The target was the cation transport regulator ChaB from Cyanophyceae.

Target sequence: MAESINPTVEDDYWRTSYASRPYAESGYSYDDYSPAYRTGYQGYSTYAQRGMTYADAEPELRAEYERQHGKGRLGWEKAKHATRDAWDRLEQAIPGDIDHDGK

Starting minibinder sequence: SKKFYPFLPGQMKKLKKVYKRENGIPEGEGEISDEQVEEFLSEYEYDEIMDMMDEVEKEERKKRLNS

This is the structural model for those sequences.
Amino acid sequence: MAESINPTVEDDYWRTSYASRPYAESGYSYDDYSPAYRTGYQGYSTYAQRGMTYADAEPELRAEYERQHGKGRLGWEKAKHATRDAWDRLEQAIPGDIDHDGK
Amino acid sequence: SKKFYPFLPGQMKKLKKVYKRENGIPEGEGEISDEQVEEFLSEYEYDEIMDMMDEVEKEERKKRLNS
């Protein structure tokens, strides 16, 4: 079955929005953050539909991020905020969270 | 001075729950404006705000499991 996320839409959103985020540092560019955002919105598709909160999924998201980057230039402590943002953006799009968890 | 972070709408929804808990407001009462939440949070570091959001989410999940 197809995943319901559109990675082009999510990447475009964060490319235009990342600089406004509190964790964005002038010494880095969007390309430094994009793997962290991708980890977040792809992880949401995998873990949130299983009832996991961001905090529940964070160890898995960290592992996925670090596997792609090893010991990359943007460490998890700085990257995690972008990952959370991408997760939370998708979470807000689910109508069930307006009134009730899940439905 | 005050710090006004741009929160996502879904983050703001959770942070309104943080606000109510910290100010003793029952979950079903009071309409909380984004400005009220932002002013309350302006004295905290971004990491602290994210931690408070996580704590509330965990507590909400526990309540559902215990009922």

All structures and binding outcomes described here were predicted from computer models, and none was measured.

## Round 1: position 34

The starting design served as the template, and the first replacement was glutamate in place of Asp34, a residue of the binder's second helix with no lasting hold on ChaB. Introducing it was predicted to leave affinity about the same. Glu34 also stayed clear of the target, so its extra length presumably had nothing to act on. The template was kept.

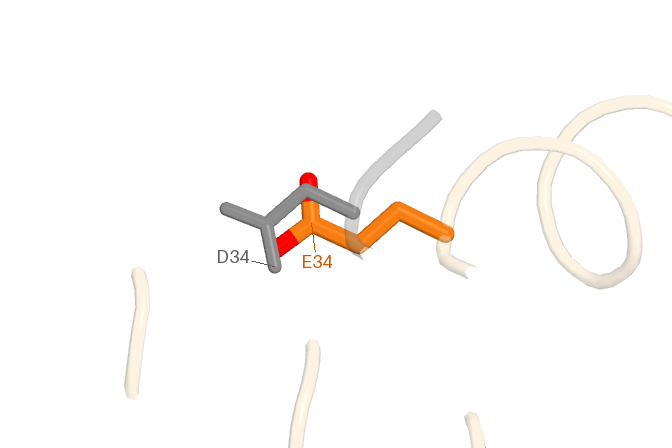
Glutamate (orange) in place of the binder's Asp34 (gray), with no target residue, otherwise shown in blue, close enough to draw. Only one of the repeated predictions is pictured each time, with dashes for its possible hydrogen bonds; only those that persist from model to model count as bonds in the text.

## Round 2: position 39

Glu39, in the same binder helix, likewise lay away from the interface. Given aspartate in its place, the variant was expected to bind about as well as the template. The shorter acid kept the charge and found no partner on the target, and it was not carried forward.

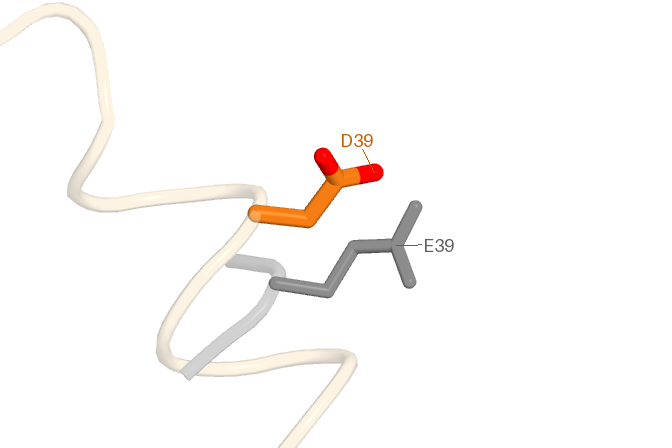
Aspartate in place of the binder's Glu39, with no target residue near enough to show.

## Round 3: position 62

Arginine was tried in place of Lys62, which sat in the binder's third helix without engaging ChaB. The modelled complex stayed about as stable as before. Arginine can form more hydrogen bonds than lysine, but it made no regular contact with the target here, and the template stood.

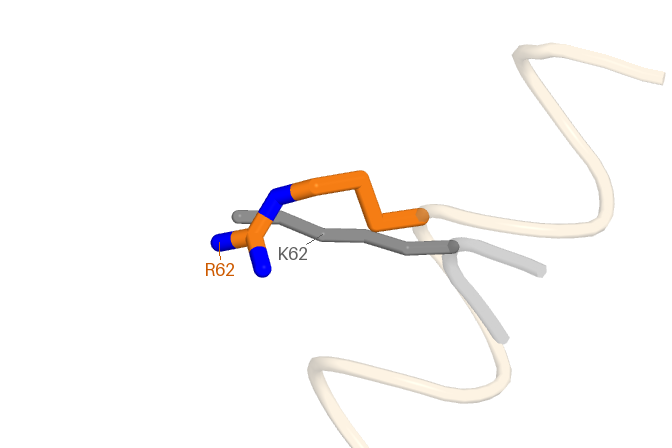
Arginine in place of the binder's Lys62, with no target residue within drawing range.

## Round 4: position 7

Phe7, in the loop before the binder's first helix, only grazed the target's Arg21. In this binder, leucine in place of Phe7 sharply reduced predicted binding and was discarded. The variant could not be placed reliably on the target. So faint a contact hardly explained the loss, although the aromatic ring may have braced the loop so that its neighbours could reach ChaB.

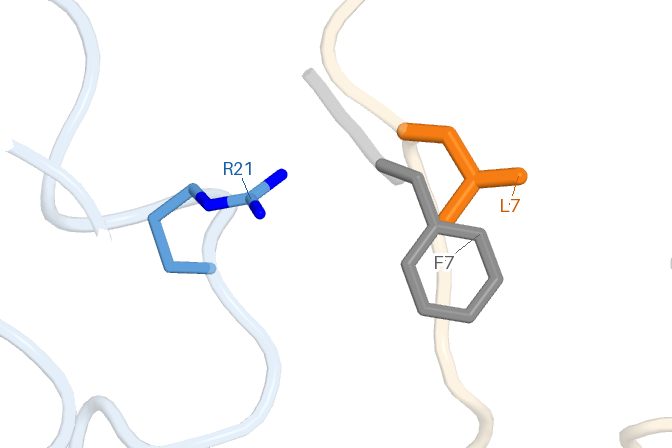
Leucine in place of the binder's Phe7, beside the target's Arg21.

## Round 5: position 8

The binder's Leu8, next along the loop, nestled among the target's Trp14, Asp85, Asp88 and Arg89. Introducing phenylalanine in its place lowered the predicted affinity. The ring still met Trp14 and Arg89 and reached the target's Tyr13 and Gln92, but it left both aspartates, and the binder settled in a different position. A broad, rigid ring probably fitted this hollow less well than branched leucine, which was retained.

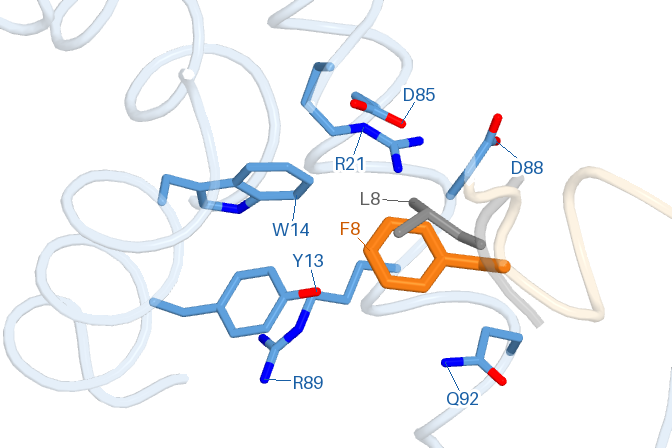
Phenylalanine in place of the binder's Leu8, among the target's Tyr13, Trp14, Asp85, Asp88, Arg89 and Gln92.

## Round 6: position 13

Lys13, in the binder's first helix, brushed the target's Ile98. Given histidine in its place, the variant was expected to roughly equal the template. His13 lost even that light touch, which had evidently contributed little. The template did not change.

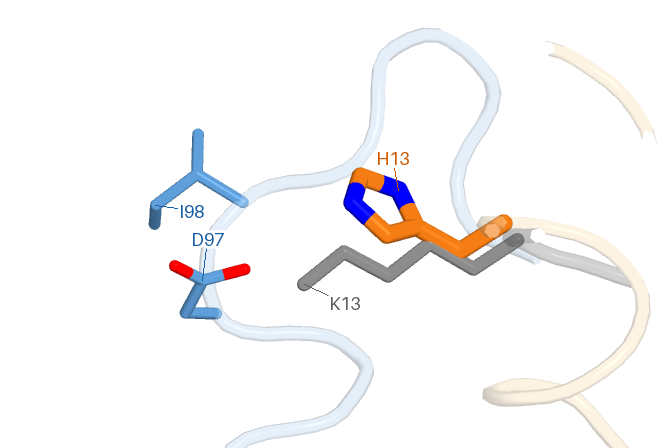
Histidine in place of the binder's Lys13, near the target's Asp97 and Ile98.

## Round 7: position 54

Glutamate was put in place of Asp54, which formed a salt bridge from the binder's third helix to the target's Arg84. Owing to this replacement, the modelled complex strengthened, and the variant became the template.

Glu54 gave up the salt bridge and lay against the target's Ala55, near the similarly charged Glu58 of ChaB. Neither the lost bridge nor that proximity would ordinarily help. However, the binder's Glu57 gained a hydrogen bond to the backbone of Ala55 and now paired with Arg84, while the binder's Met50 moved from Arg84 to the target's His81. The benefit may have come from this resettling of the helix.

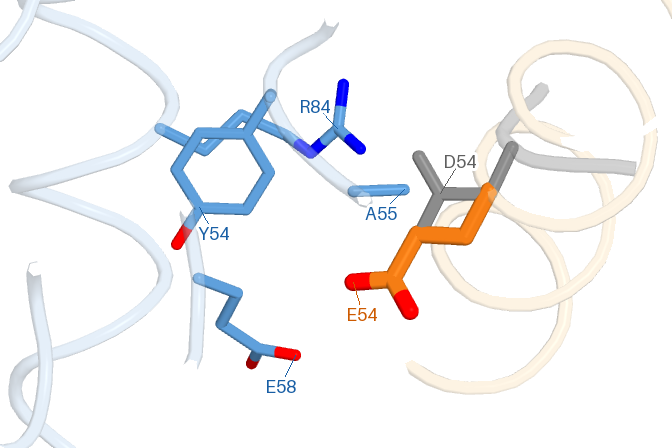
Glutamate in place of the binder's Asp54, with the target's Tyr54, Ala55, Glu58 and Arg84.

## Round 8: positions 11, 57 and 61

This round put lysine in place of Gln11, aspartate in place of Glu57 and lysine in place of Arg61. Gln11 had hydrogen-bonded to the target's Asp85 and Asp88. Glu57 had engaged the target's Ala55 and Arg84, close to its acidic Asp88 and Glu91, and Arg61 had paired with its Asp56. Together the replacements greatly reduced predicted binding, and the template was kept.

Lys11 formed salt bridges with Asp85 and Asp88, and Asp57 and Lys61 preserved their predecessors' bridges, though the hydrogen bond to Ala55 disappeared. But the binder moved, pulling its Tyr5 and Pro6 away from the target's Arg21 and Pro22. Matching charges apparently could not compensate for the altered seating, and no single replacement could be blamed.

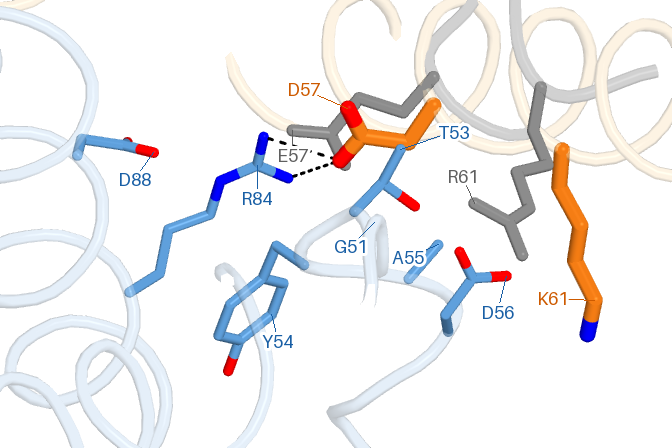
Aspartate in place of the binder's Glu57 and lysine in place of its Arg61, near the target's Ala55, Asp56, Arg84 and Asp88.

## Round 9: positions 8, 57 and 64

Methionine in place of Leu8 and tyrosine in place of Arg64 accompanied aspartate in place of Glu57. Leu8 had occupied its hollow, Glu57 had held the target's Ala55 and Arg84, and Arg64 had skimmed its Gly51. Introducing the set lowered predicted affinity steeply, and it was dropped.

Met8 reached the target's Trp14 and Arg89 but, like phenylalanine, missed Asp85 and Asp88. Asp57 again lacked the backbone hydrogen bond, Tyr64 only glanced off the target's Arg50 and His100, and the binder's Pro6 left the target's Pro22. A poorer fit of the loop was a plausible contributor.

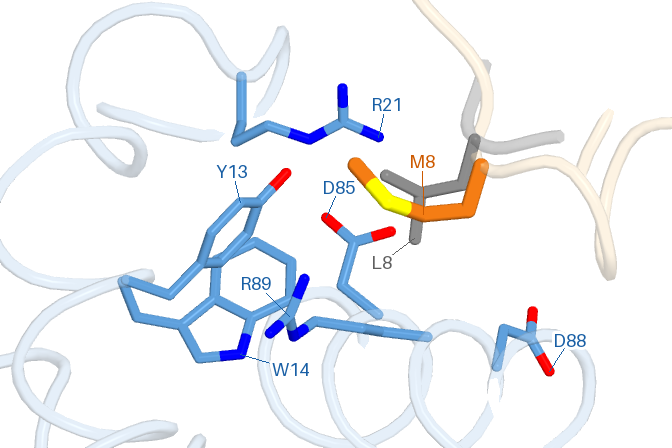
Methionine in place of the binder's Leu8, among the target's Trp14, Asp85, Asp88 and Arg89.

## Round 10: positions 13, 57 and 60

Aspartate in place of Glu57 was next combined with leucine in place of Lys13 and aspartate in place of Glu60. Of the old residues, only Glu57 had consistently touched ChaB, at Ala55 and Arg84. Given these replacements, the variant was expected to fall short of the template, which remained.

Leu13 and Asp60 stayed off the target. Asp57 kept the bridge to Arg84 but traded Ala55 for the target's Thr53, and the binder's Lys58 also lost Ala55. The shorter acid was thus the likeliest cause, although it was never tested alone.

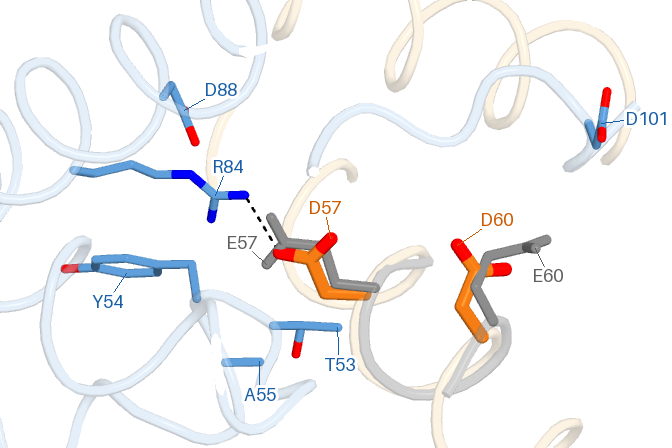
Aspartates in place of the binder's Glu57 and Glu60, with the target's Thr53, Ala55 and Arg84.

## Round 11: position 10

Alanine was tried in place of Gly10, which made a backbone hydrogen bond from the binder's first helix to the target's Gln92. The complex was predicted to hold about as well as before. Ala10 kept that bond and rested against the target's Asp88 and Gln92, while the binder's Glu57 and Lys58 loosened their hold on its Ala55. There seemed to be room for a methyl group but little net gain, and the template was unchanged.

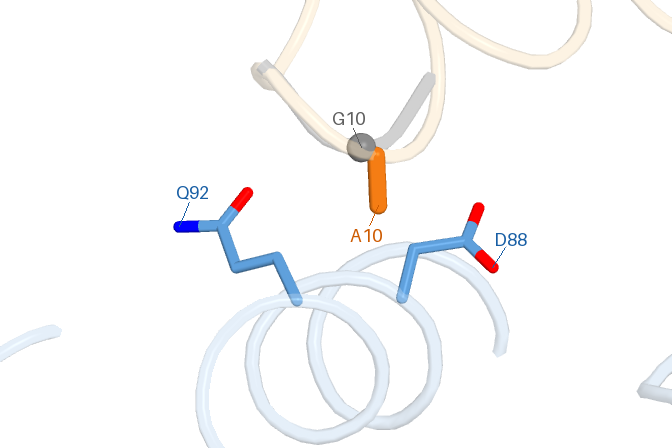
Alanine in place of the binder's Gly10, beside the target's Asp88 and Gln92.

## Round 12: positions 11, 53 and 58

The replacements were proline in place of Gln11, leucine in place of Met53 and arginine in place of Lys58. Gln11 had bonded to the target's Asp85 and Asp88, Met53 had leaned on its Arg84, and Lys58 on its Ala55. In this binder, the combination severely reduced predicted binding and was set aside.

No dependable bound arrangement emerged. Proline cannot donate glutamine's hydrogen bonds and can distort a helix, which made it a natural suspect, but its effect could not be separated from the others.

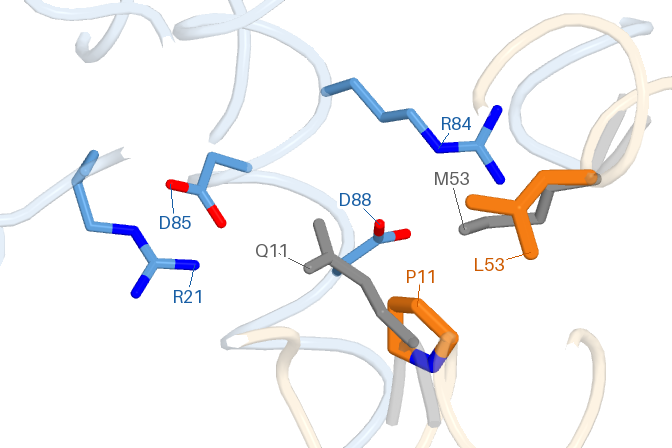
Proline in place of the binder's Gln11 and leucine in place of its Met53, near the target's Arg84, Asp85 and Asp88.

## Round 13: positions 7, 61 and 64

Aspartate went in place of Phe7, lysine in place of Arg61 and tyrosine in place of Arg64. Arg61 had formed a salt bridge with the target's Asp56, whereas Phe7 and Arg64 had only brushed its Arg21 and Gly51, respectively. Introducing them lowered predicted affinity drastically, so the template stayed.

As in round 4, the binder's placement was too uncertain to read contacts from. Losing the ring at position 7 might have sufficed, though the other replacements had also appeared in much weaker designs.

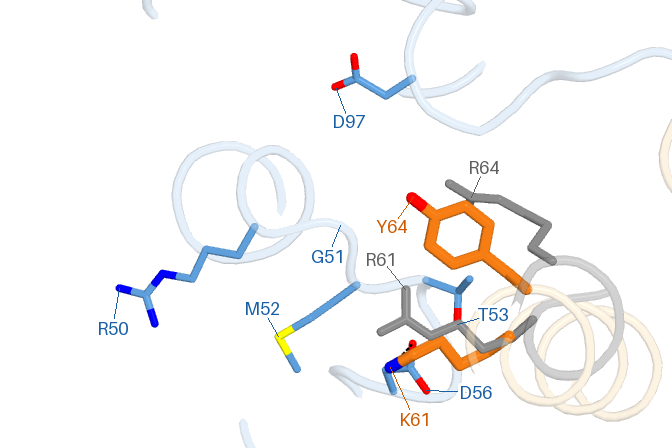
Lysine in place of the binder's Arg61 and tyrosine in place of its Arg64, near the target's Arg50, Gly51 and Asp56.

## Round 14: positions 10, 11 and 61

This variant carried aspartate in place of Gly10, arginine in place of Gln11 and alanine in place of Arg61. The old residues had bonded, in turn, to the target's Gln92, its Asp85 and Asp88, and its Asp56. Given these replacements, the variant was expected to fall far short of the template, and it went no further.

Asp10 kept the backbone bond to Gln92. Arg11 paired with both aspartates but brought positive charge near the target's Arg21 and Arg84, and Ala61 could form no salt bridge. The binder's Pro6 also lost the target's Arg21 and Pro22. Neutral glutamine perhaps suited this patch of mixed charge because it could bond to the acids without repelling the arginines.

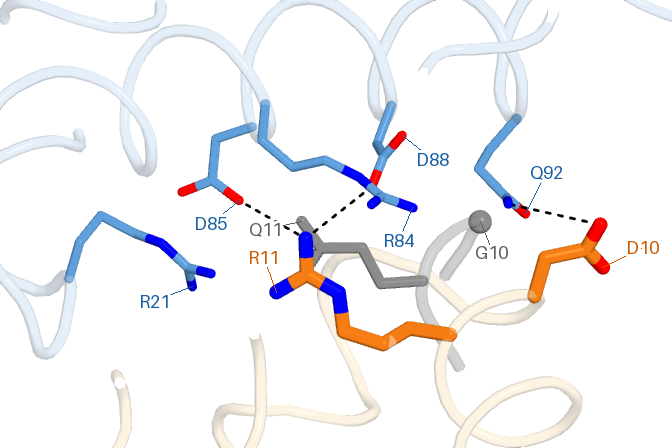
Aspartate in place of the binder's Gly10 and arginine in place of its Gln11, with the target's Arg21, Arg84, Asp85, Asp88 and Gln92.

## Round 15: positions 10, 14 and 27

Alanine in place of Gly10 returned, with glutamate in place of Lys14 and proline in place of Glu27. Gly10 had bonded to the target's Gln92, and Lys14 had bridged to its Asp88 and Glu91 while lying near its positive Arg84. Glu27 sat in a binder loop away from ChaB. Owing to these replacements, the modelled complex strengthened, and this variant became the template.

Ala10 kept the backbone bond and touched Asp88, Glu14 merely grazed Arg84, and Pro27 remained off the target. The binder's Arg61 gained the target's Ala55, while its Leu8 lost the target's Trp14 and its Glu57 lost the hydrogen bond to Ala55. Since alanine alone had made little difference, the gain probably involved the other replacements. Relief of repulsion with Arg84 and a stiffer loop were both possible.

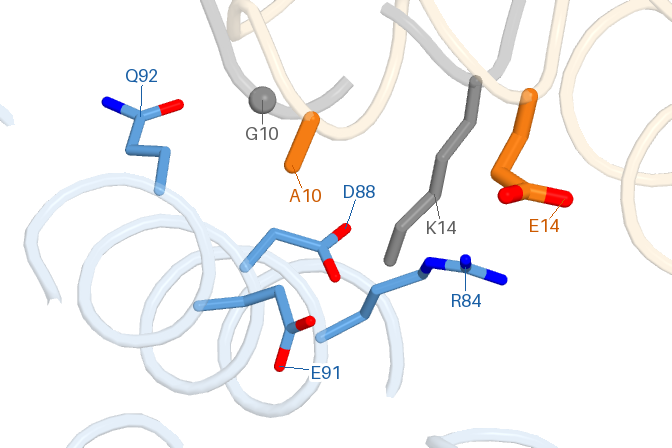
Alanine in place of the binder's Gly10 and glutamate in place of its Lys14, with the target's Arg84, Asp88, Glu91 and Gln92.

## Round 16: positions 8, 53 and 61

Glutamine was put in place of Leu8, isoleucine in place of Met53 and histidine in place of Arg61. Leu8 had lain against the target's Asp85, Asp88 and Arg89, Met53 against its Arg84, and Arg61 against its Ala55 and Asp56. In this binder, the set greatly reduced predicted binding and was not kept.

Gln8 hydrogen-bonded to Asp85, while the binder's Gln11 lost its own bond there and its Ala10 let go of the target's Gln92. Ile53 scarcely reached Arg84, and His61 offered Asp56 a hydrogen bond but no salt bridge. The damage may have been spread across these sites.

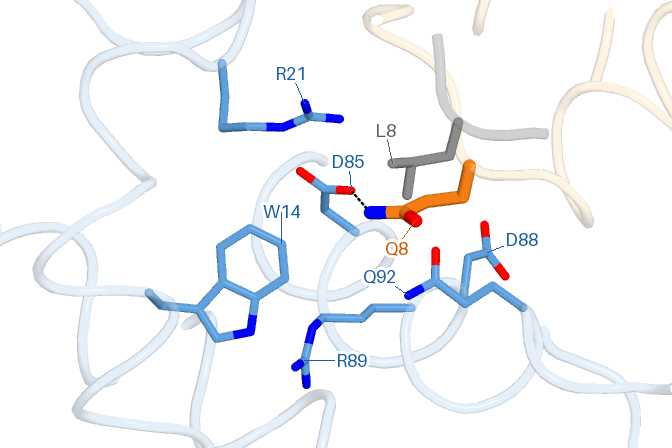
Glutamine in place of the binder's Leu8, among the target's Asp85, Asp88, Arg89 and Gln92.

## Round 17: position 5

Tyr5, in the binder's opening loop, rested on the target's Pro22. Introducing leucine in its place lowered the predicted affinity. Leu5 failed to maintain contact with ChaB. Aromatic rings stack well against proline, and the smaller aliphatic side chain probably could not supply that surface. Tyrosine was retained.

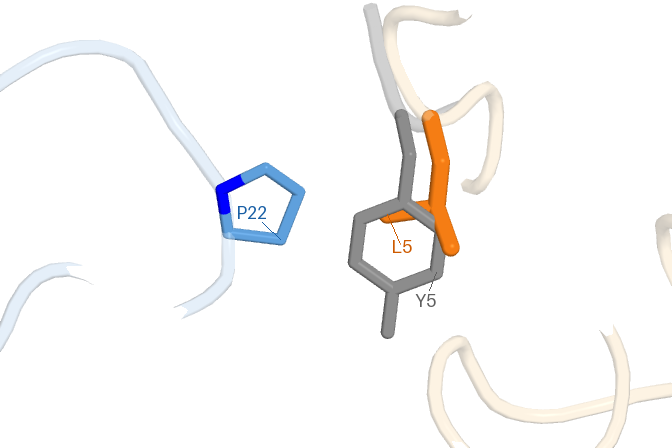
Leucine in place of the binder's Tyr5, beside the target's Pro22.

## Round 18: positions 3, 45 and 54

This round combined asparagine in place of Lys3, lysine in place of Glu45 and aspartate in place of Glu54. The first two were binder loop residues with no lasting target contact, and Glu54 by now only skimmed the target's Lys80 and Arg84. Given these replacements, the variant was expected to surpass the template, and it was adopted.

Asp54 restored the original salt bridge with Arg84, while Asn3 and Lys45 stayed clear of ChaB. The bridge may have helped, but the opposite exchange had been favorable in round 7. Either the preferred acid depended on its surroundings or the loop replacements contributed indirectly.

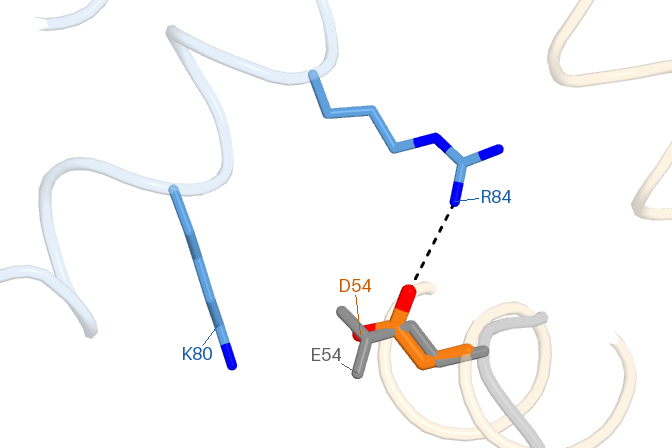
Aspartate in place of the binder's Glu54, with the target's Lys80 and Arg84.

## The resulting design

The round 18 variant was the best overall, predicted to bind far better than the starting design and with a confidently modelled interface. It differed from the start by Asn3, Ala10, Glu14, Pro27 and Lys45, position 54 having returned to aspartate.

Final sequence: SKNFYPFLPAQMKELKKVYKRENGIPPGEGEISDEQVEEFLSEYKYDEIMDMMDEVEKEERKKRLNS

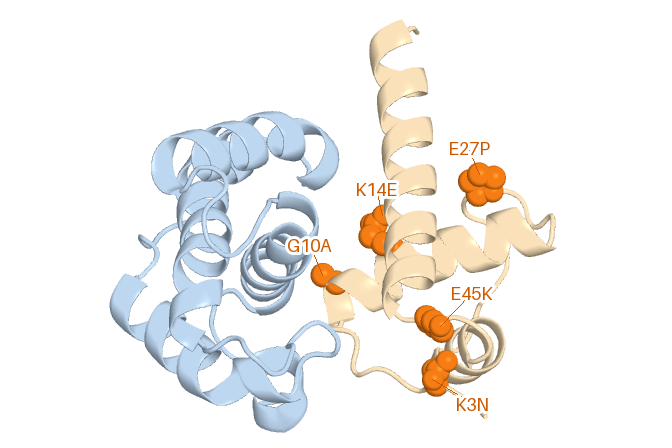
The whole final complex, with the target pale blue, the binder pale orange and side chains that differ from the start as orange spheres.

## What the predictions favored

At the binder's opening loop, the predictions favored aromatic Tyr5 against the target's Pro22, with Pro6 contacting its Arg21 and Pro22. They also favored phenylalanine at position 7, despite its scant contact, and branched, nonpolar Leu8 against the target's Asp85, Asp88 and Arg89. In the first helix, Pro9 met the target's Gln92, small residues suited position 10, and the best designs kept neutral Gln11 bonded to Asp85 and Asp88. The salt bridges of the binder's Lys14 appeared dispensable.

In the third helix, the binder's Tyr46 lay against the target's Pro22, Tyr23 and His81, and its Asp47 hydrogen-bonded to His81, though neither was varied. The target's Arg84 was flanked by the binder's flexible, nonpolar Met50 and Met53 and paired with its acidic Asp54 and Glu57. The binder's Arg61 and Arg64 supplied positive charge to the target's Asp56.

The clearest changes to avoid were leucine at binder position 5 or 7 and phenylalanine at position 8, each predicted to weaken binding on its own. Replacing Gln11, Met53 or Arg61, or shortening Glu57, always accompanied weaker predicted binding, but only in combinations. Conservative changes away from the interface made little difference, and added salt bridges did not rescue designs whose opening loop had slipped from the target.